Client: The target is DUF3237 domain-containing protein, from Phocaeicola: MKEILTLIIFISNVFQVENDSVLVNMANFSGYAEGEYFKGDILPGAVDTQTVLPGGSTHLSARYMLKGIDQNEDSCHIYINNEVTSDTPKGYTQPTIVTDSRLLSSLITGKLVGKMDTTGGGFKIRIFVSGK
The binder at the start is a 75-residue minibinder: DEEEEISYKDIFRYVFPLLILVIVYLNNDGLDDDDADIIRKAFRAAEYGDGDELKEIYKFLKDLIKKLKKEAEEE

Predicted starting complex, target first:
């Protein structure tokens, strides 16, 4: 697997609503990306939406836009929807990426996976292209 | 002074990454009602500024994630 992005994330605000059928959480966050191929910042409006069903099944969807510079020094955007479902392997996430960077598009040759860990007062997500 | 190490404004920076990581580790096996209760309590405590409750949840989640990582290594 080839690491193409590293994201450093800090949670800023959280909100919750619940009824008899579902618990919904929203967490705003900020942060940045670093690494060999891209450096940039998370734009305002980043949100992780968590839906918890009776029986405990949980869906996470973190949706955010990055703006920065790829390795060719070209300005670009990266949209990420990073999801977790009950079918997601333990310790991994399943990101979807849309970008106008030709460099990053050329690196995305297969399925994407994310690996997550904590960094003290935040967390790190490393995004990999799964080999064919 | 160590009593000043985590402010109320900073506590969710420590709590919520652990909470999310616990979800990432447990969701494949199914989160149960006790897990949902912890998630509920953490968001409520953060929204209402209950730093003492968030500290309790933080300690619990630290112990839980340590256990979950150990179990994953044994597989």
């Amino acid at each position: 697997m080839k690491e193409i992005l590293t994201l450093i994330i800090f949670i800023s605000n959280v909100f919750q609503v619940e009824n008899d059928s579902v618990l919904v959480n929203m967490a705003n966050f900020s942060g940045y990306a670093e690494g060999e191929y891209f450096k940039g910042d998370i734009l305002p409006g980043a949100v992780d939406t968590q839906t918890v069903l009776p029986g405990g099944s949980t869906h996470l969807s973190a949706r955010y836009m990055l703006k920065g510079i790829d390795q060719n020094e070209d300005s670009c955007h990266i949209y990420i929807n990073n999801e977790v479902t009950s079918d997601t392997p333990k310790g991994y996430t399943q990101p979807t990426i849309v970008t106008d960077s030709r460099l990053l598009s050329s690196l995305i040759t297969g399925k994407l996976v994310g690996k997550m860990d904590t960094t003290g007062g935040g967390f790190k997500i490393r995004i990999f292209v799964s080999g064919k | 002074d160590e009593e000043e190490e985590i402010s109320y404004k900073d506590i969710f920076r420590y709590v919520f990454p652990l909470l999310i990581l616990v979800i990432v580790y447990l969701n494949n096996d199914g989160l149960d009602d006790d897990d949902a209760d912890i998630i509920r309590k953490a968001f409520r405590a953060a929204e209402y500024g209950d730093g003492d409750e968030l500290k309790e949840i933080y300690k619990f989640l630290k112990d839980l994630i340590k256990k979950l990582k150990k179990e994953a290594e044994e597989e």

Consultant: Structures and outcomes here are all computed; no assay has measured whether any of these designs binds.

Client: The first mutant carries Asn28Pro, in helix 1 of the binder. How does it do?

Consultant: It brings a large predicted loss, so the starting design remains the best design so far. Asn28's side chain hydrogen-bonds to the backbone of the target's Ser86 and Thr88, and it also rests against the target's Lys90. With proline, the model no longer settles on a dependable placement, so no new contacts can be read. A likely reason is that proline's side chain cannot form hydrogen bonds.

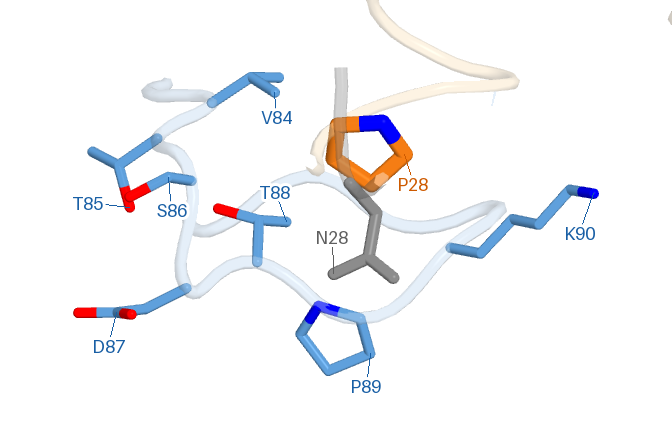
Asn28Pro, with the old side chain in gray, the new one in orange and target residues including Ser86, Thr88 and Lys90 in blue. Only one of the repeated predictions is pictured each time, with dashes for its possible hydrogen bonds; a bond that most other predictions lack is treated as absent in the text.

Client: Next is Arg44Lys, in helix 2. What changes?

Consultant: Next to nothing: the modelled interaction is about as strong as before, and the edit is not carried forward. Binder residue 44 only grazes the target's Gln16, as arginine or as lysine. Both side chains are long and positively charged, which probably explains the similar result.

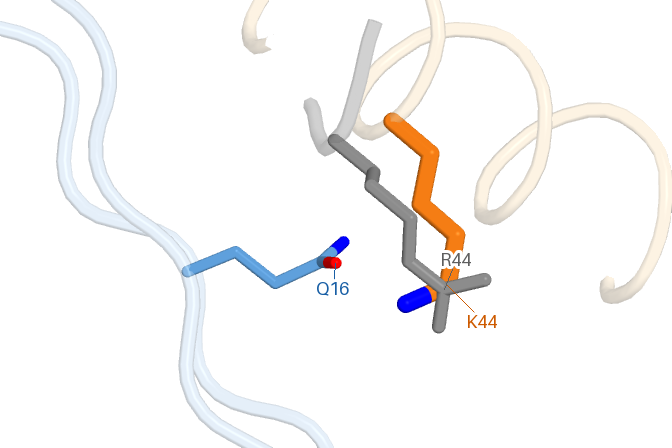
Arg44Lys beside the target's Gln16.

Client: And Lys69Gln, in helix 3?

Consultant: The modelled interaction gets weaker, and Lys69 stays. That lysine forms a salt bridge with the target's Asp117. Glutamine is polar but uncharged, so it cannot replace the salt bridge, and the mutant has no reliable modelled pose. Losing the charge pairing is the probable cause.

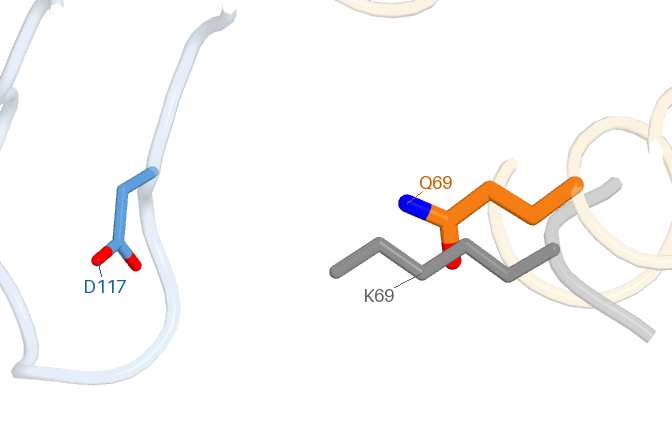
Lys69Gln near the target's Asp117.

Client: What about Phe16Leu, back in helix 1?

Consultant: The prediction is essentially level, so the best design so far keeps its phenylalanine. Phe16 sits against the target's Ile11 and Val14, and leucine touches the same pair. This suggests that the spot needs a greasy side chain but not necessarily an aromatic one.

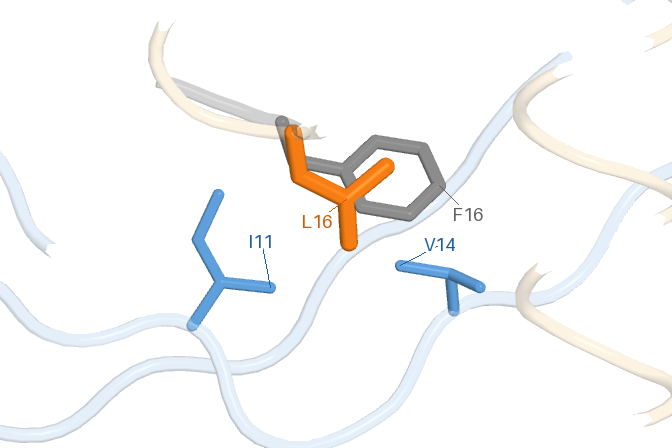
Phe16Leu against the target's Ile11 and Val14.

Client: Two positions along is Leu18Phe. Does the larger side chain help or hurt?

Consultant: It hurts: a predicted loss, and the edit is dropped. Leu18 lies against the target's Thr118. With phenylalanine, the model finds no trustworthy arrangement, so the new side chain's surroundings are unknown. Both residues are hydrophobic, so the extra bulk may be the problem.

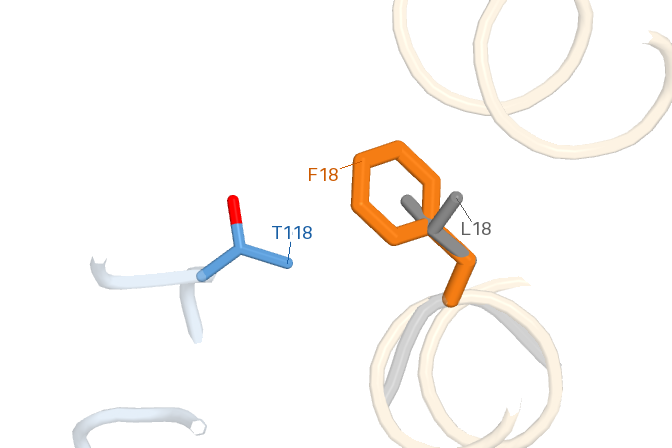
Leu18Phe near the target's Thr118.

Client: Now Pro17Glu, also in helix 1.

Consultant: The modelled interaction weakens, and Pro17 is retained. This proline touches the target's Gly122 and Phe123. Glutamate puts a negative charge in its place, and the pose becomes too uncertain to interpret. A charged group is probably a poor match for the aromatic ring of Phe123.

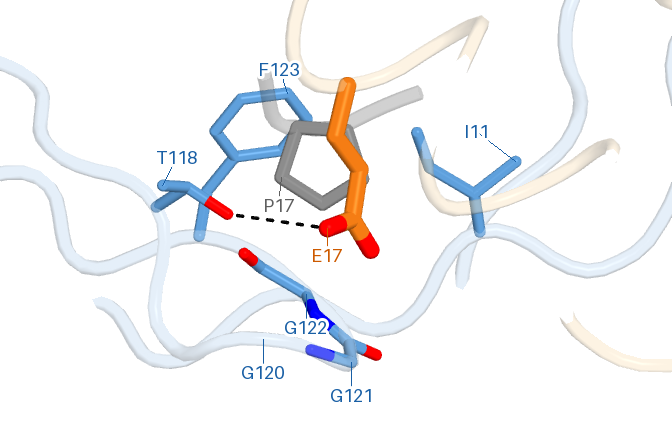
Pro17Glu with target residues including Ile11, Gly122 and Phe123.

Client: Asp29Glu keeps the charge and lengthens the side chain. What is the effect?

Consultant: No clear difference is predicted, so aspartate stays. Asp29 makes a salt bridge with the target's Lys90. Glutamate keeps that bridge and also lies against the lysine. Elsewhere, though, Asn28 loses its hydrogen bond to the backbone of the target's Ser86. The preserved negative charge likely accounts for the near tie.

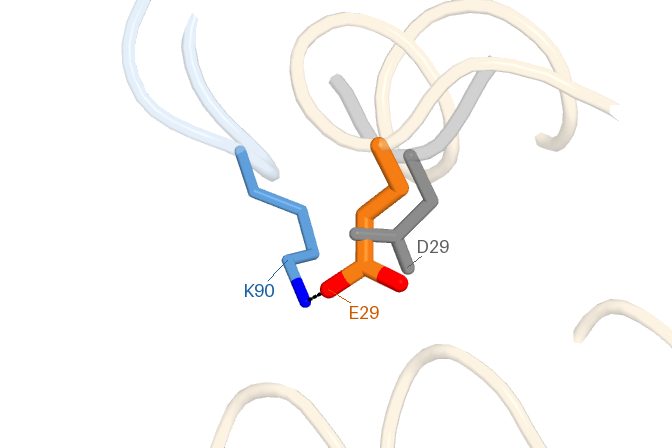
Asp29Glu beside the target's Lys90.

Client: Leu31Ile is in the loop after helix 1. Is it any different?

Consultant: Not noticeably; the computed result matches the best design so far, which keeps Leu31. Leucine touches the target's Thr58, while its backbone hydrogen-bonds with the backbone of Gly56. Isoleucine touches the target's Val52 instead, and its backbone bonds with both Gly55 and Gly56. The two side chains are similar in size and greasiness, which fits the even outcome.

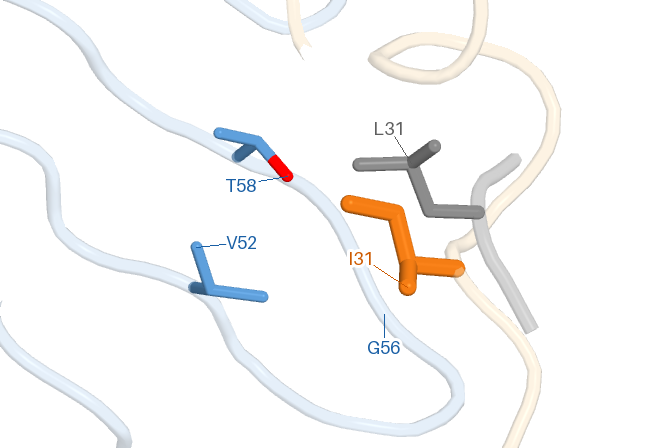
Leu31Ile with the target's Val52, Gly56 and Thr58.

Client: Position 28 comes up again, this time as Asn28Val.

Consultant: Another predicted loss, so asparagine remains. Valine cannot supply the side-chain hydrogen bonds that Asn28 makes to the backbone of the target's Ser86 and Thr88, and the modelled pose is again unreliable. Proline has the same shortcoming, so the missing hydrogen bonds are a plausible shared cause.

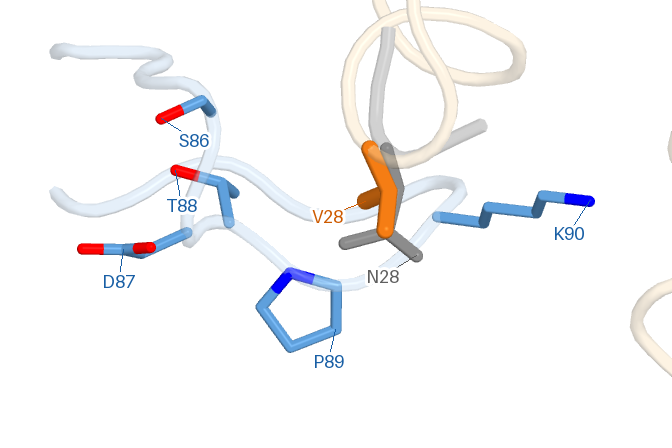
Asn28Val near target residues including Ser86, Thr88 and Lys90.

Client: Leu21Ile looks like a gentle swap in helix 1. Is it?

Consultant: Not according to the prediction: the modelled interaction gets weaker, and Leu21 stays. Leucine rests on the target's Met116, whereas the isoleucine mutant has no dependable pose. The two residues have the same size and similar greasiness, so the contacts don't explain the drop.

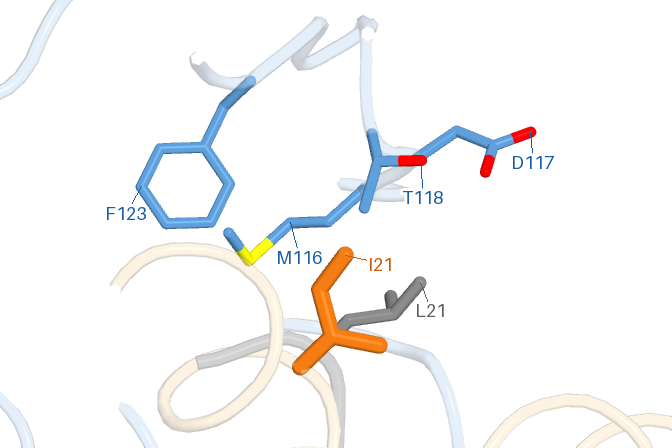
Leu21Ile with target residues including Met116, Asp117 and Thr118.

Client: Then Asn27Phe, on the same helix.

Consultant: A predicted loss, and the edit is not kept. Asn27's side chain hydrogen-bonds to the backbone of the target's Thr58 and Thr85, and also touches Thr58. Phenylalanine cannot make those bonds, and its placement is not reliably modelled. Its bulk may also be a poor fit, but this mutant alone cannot separate the two effects.

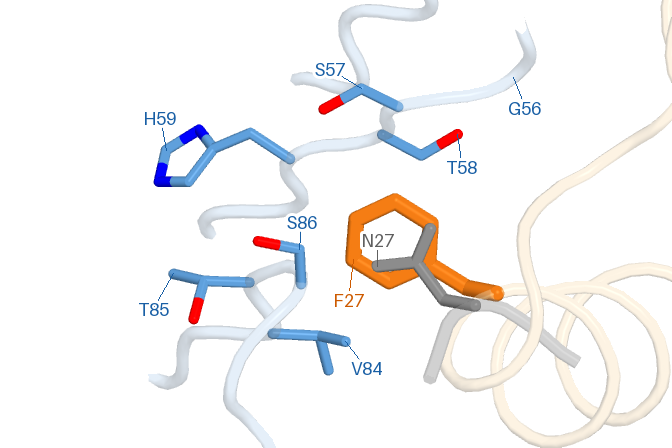
Asn27Phe near target residues including Thr58, Val84 and Thr85.

Client: The same position also gets Asn27Ile. How does that compare?

Consultant: This is a large predicted gain, and Asn27Ile becomes the best design so far. The hydrogen bonds to the backbone of the target's Thr58 and Thr85 disappear, but isoleucine now lies against Thr58, Val84 and Thr85. Nearby, the binder's Leu21 also picks up contacts with the target's Asp117 and Thr118. Greasy contact appears to outweigh the lost hydrogen bonds here, and since phenylalanine fares badly, size seems to matter too.

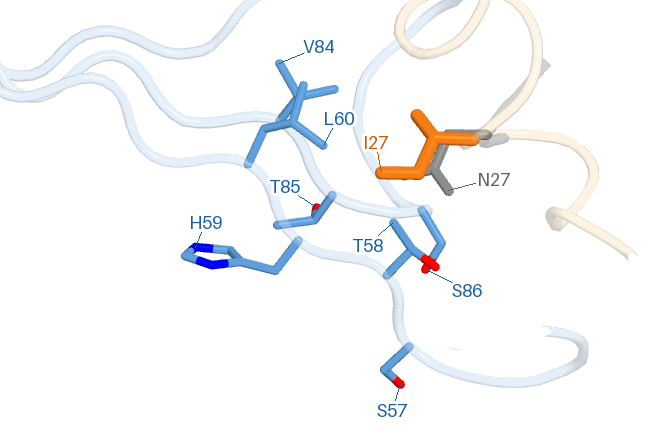
Asn27Ile with target residues including Thr58, Val84 and Thr85.

Client: With Ile27 in place, what does Ile23Met do, one turn earlier in helix 1?

Consultant: It strengthens the modelled interaction, so the best design so far now carries both Asn27Ile and Ile23Met. Ile23 touches the target's Leu60; methionine keeps that contact and adds Gln50. The binder's Ile27 also gains contact with Leu60, although Ile20 loses its contact with the target's Phe123. Methionine's longer, still hydrophobic side chain probably helps it cover more of the surface.

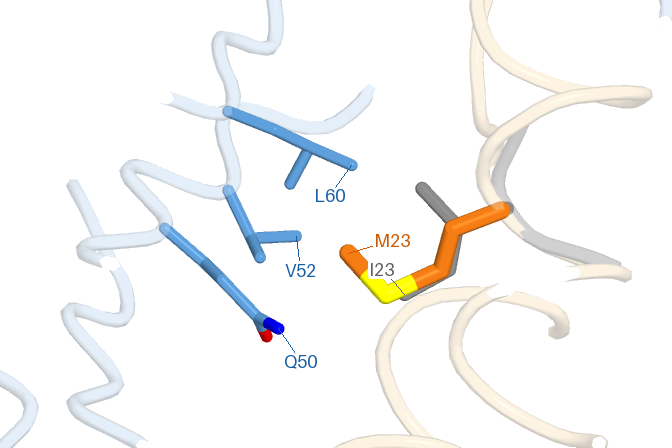
Ile23Met with the target's Gln50, Val52 and Leu60.

Client: Position 16 returns as Phe16Asn, on this new background.

Consultant: A large predicted loss; Phe16 stays. Asparagine only grazes the target's Ile11 and Val14, where phenylalanine sits firmly. The whole pose shifts, and the binder's Pro17, Phe43 and Ala72 each lose a target contact. A polar side chain is probably a poor partner for two greasy residues.

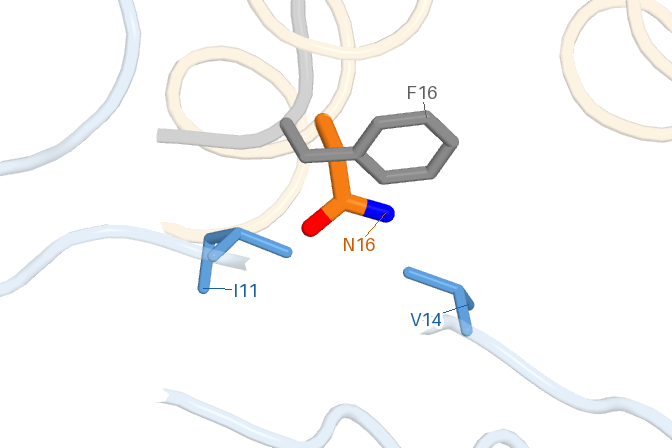
Phe16Asn against the target's Ile11 and Val14.

Client: Glu75Gln removes a charge at the binder's tail end. Does that matter?

Consultant: Hardly: the predicted result is about even, and Glu75 is kept. Glutamate forms a salt bridge with the target's Lys90 and rests against it; glutamine merely skims that lysine. The binder's Asp29 also pairs with Lys90, which may be why losing this second negative charge costs so little.

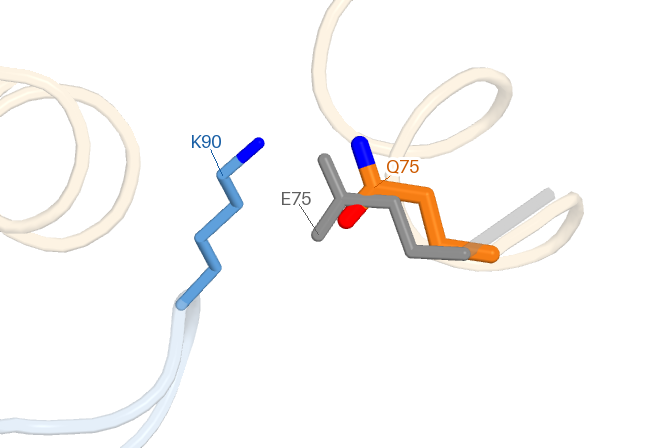
Glu75Gln near the target's Lys90.

Client: Does Asn28Pro fare any differently on the improved design?

Consultant: It is still a predicted loss, though no longer a large one, so Asn28 stays. This time the pose can be read: proline keeps the contact with the target's Lys90, but the hydrogen bonds to the backbone of Ser86 and Thr88 are gone. That supports the earlier inference that those bonds matter.

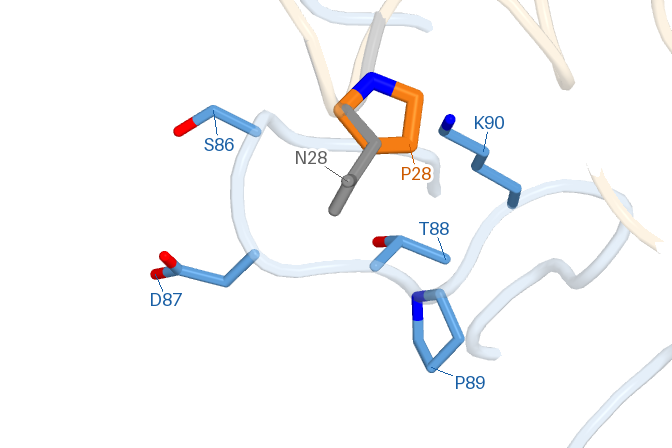
Asn28Pro on the improved design, with target residues including Ser86, Thr88 and Lys90.

Client: And Glu47Met, in helix 2?

Consultant: The modelled interaction weakens, and the edit is rejected. Glu47 has no steady contact with the target, while methionine touches the target's Val14 and Gln16. Yet the binder's Phe16 loses its contact with Ile11, and Leu18 loses Thr118. The new greasy contact may come at the expense of established ones in helix 1.

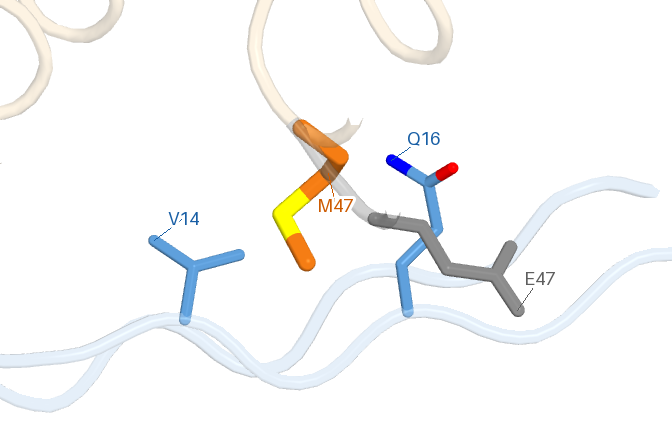
Glu47Met near the target's Val14 and Gln16, with the old binder laid onto the new pose.

Client: Which design finishes as the overall best?

Consultant: The one with Asn27Ile and Ile23Met, which has a large predicted gain over the start.
Final binder: DEEEEISYKDIFRYVFPLLILVMVYLINDGLDDDDADIIRKAFRAAEYGDGDELKEIYKFLKDLIKKLKKEAEEE

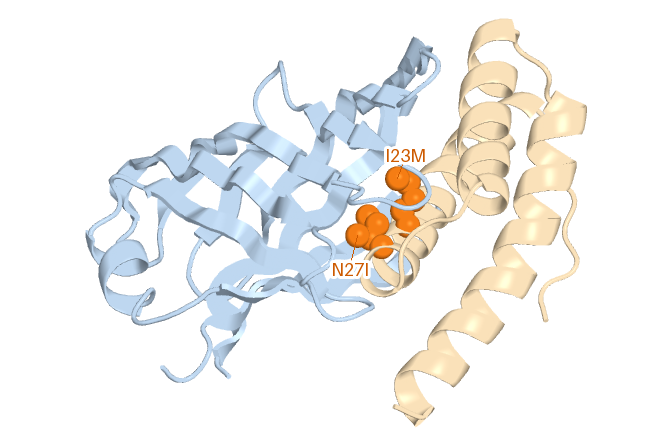
The whole final complex, with the target in pale blue, the binder in pale orange and the side chains that differ from the start as orange spheres.

Client: What, then, does this target want from a binder?

Consultant: The predictions favor a greasy face on helix 1, with polar and charged residues at particular points around it. Position 16 wants a hydrophobic side chain against the target's Ile11 and Val14: phenylalanine and leucine come out level, while asparagine is much worse. Leucine is the better choice at 18 and 21, over phenylalanine and isoleucine respectively, and proline beats glutamate at 17.

Position 27 favors isoleucine, near the target's Thr58, Leu60, Val84 and Thr85. Asparagine is clearly weaker there, and phenylalanine does not rescue it. With Ile27 present, methionine at 23 outperforms isoleucine beside the target's Gln50 and Leu60; that pairing is untested without Ile27.

Position 28 is different: keep asparagine, whose side chain hydrogen-bonds to the target's backbone at Ser86 and Thr88. Proline loses on both backgrounds, and valine loses on the one where it was tried.

For charge, keep a positive residue at 69 to face the target's Asp117. At 29, either acidic residue serves opposite Lys90, while the negative charge at 75 seems dispensable. Positions 31 and 44 tolerate the similar replacements tried.

What to avoid is a polar residue at 16, a negative charge at 17, extra bulk at 18, or the loss of Asn28's hydrogen bonds. Nor is added contact a reliable guide on its own: methionine at 47 touches more of the target, yet the predicted interaction is weaker.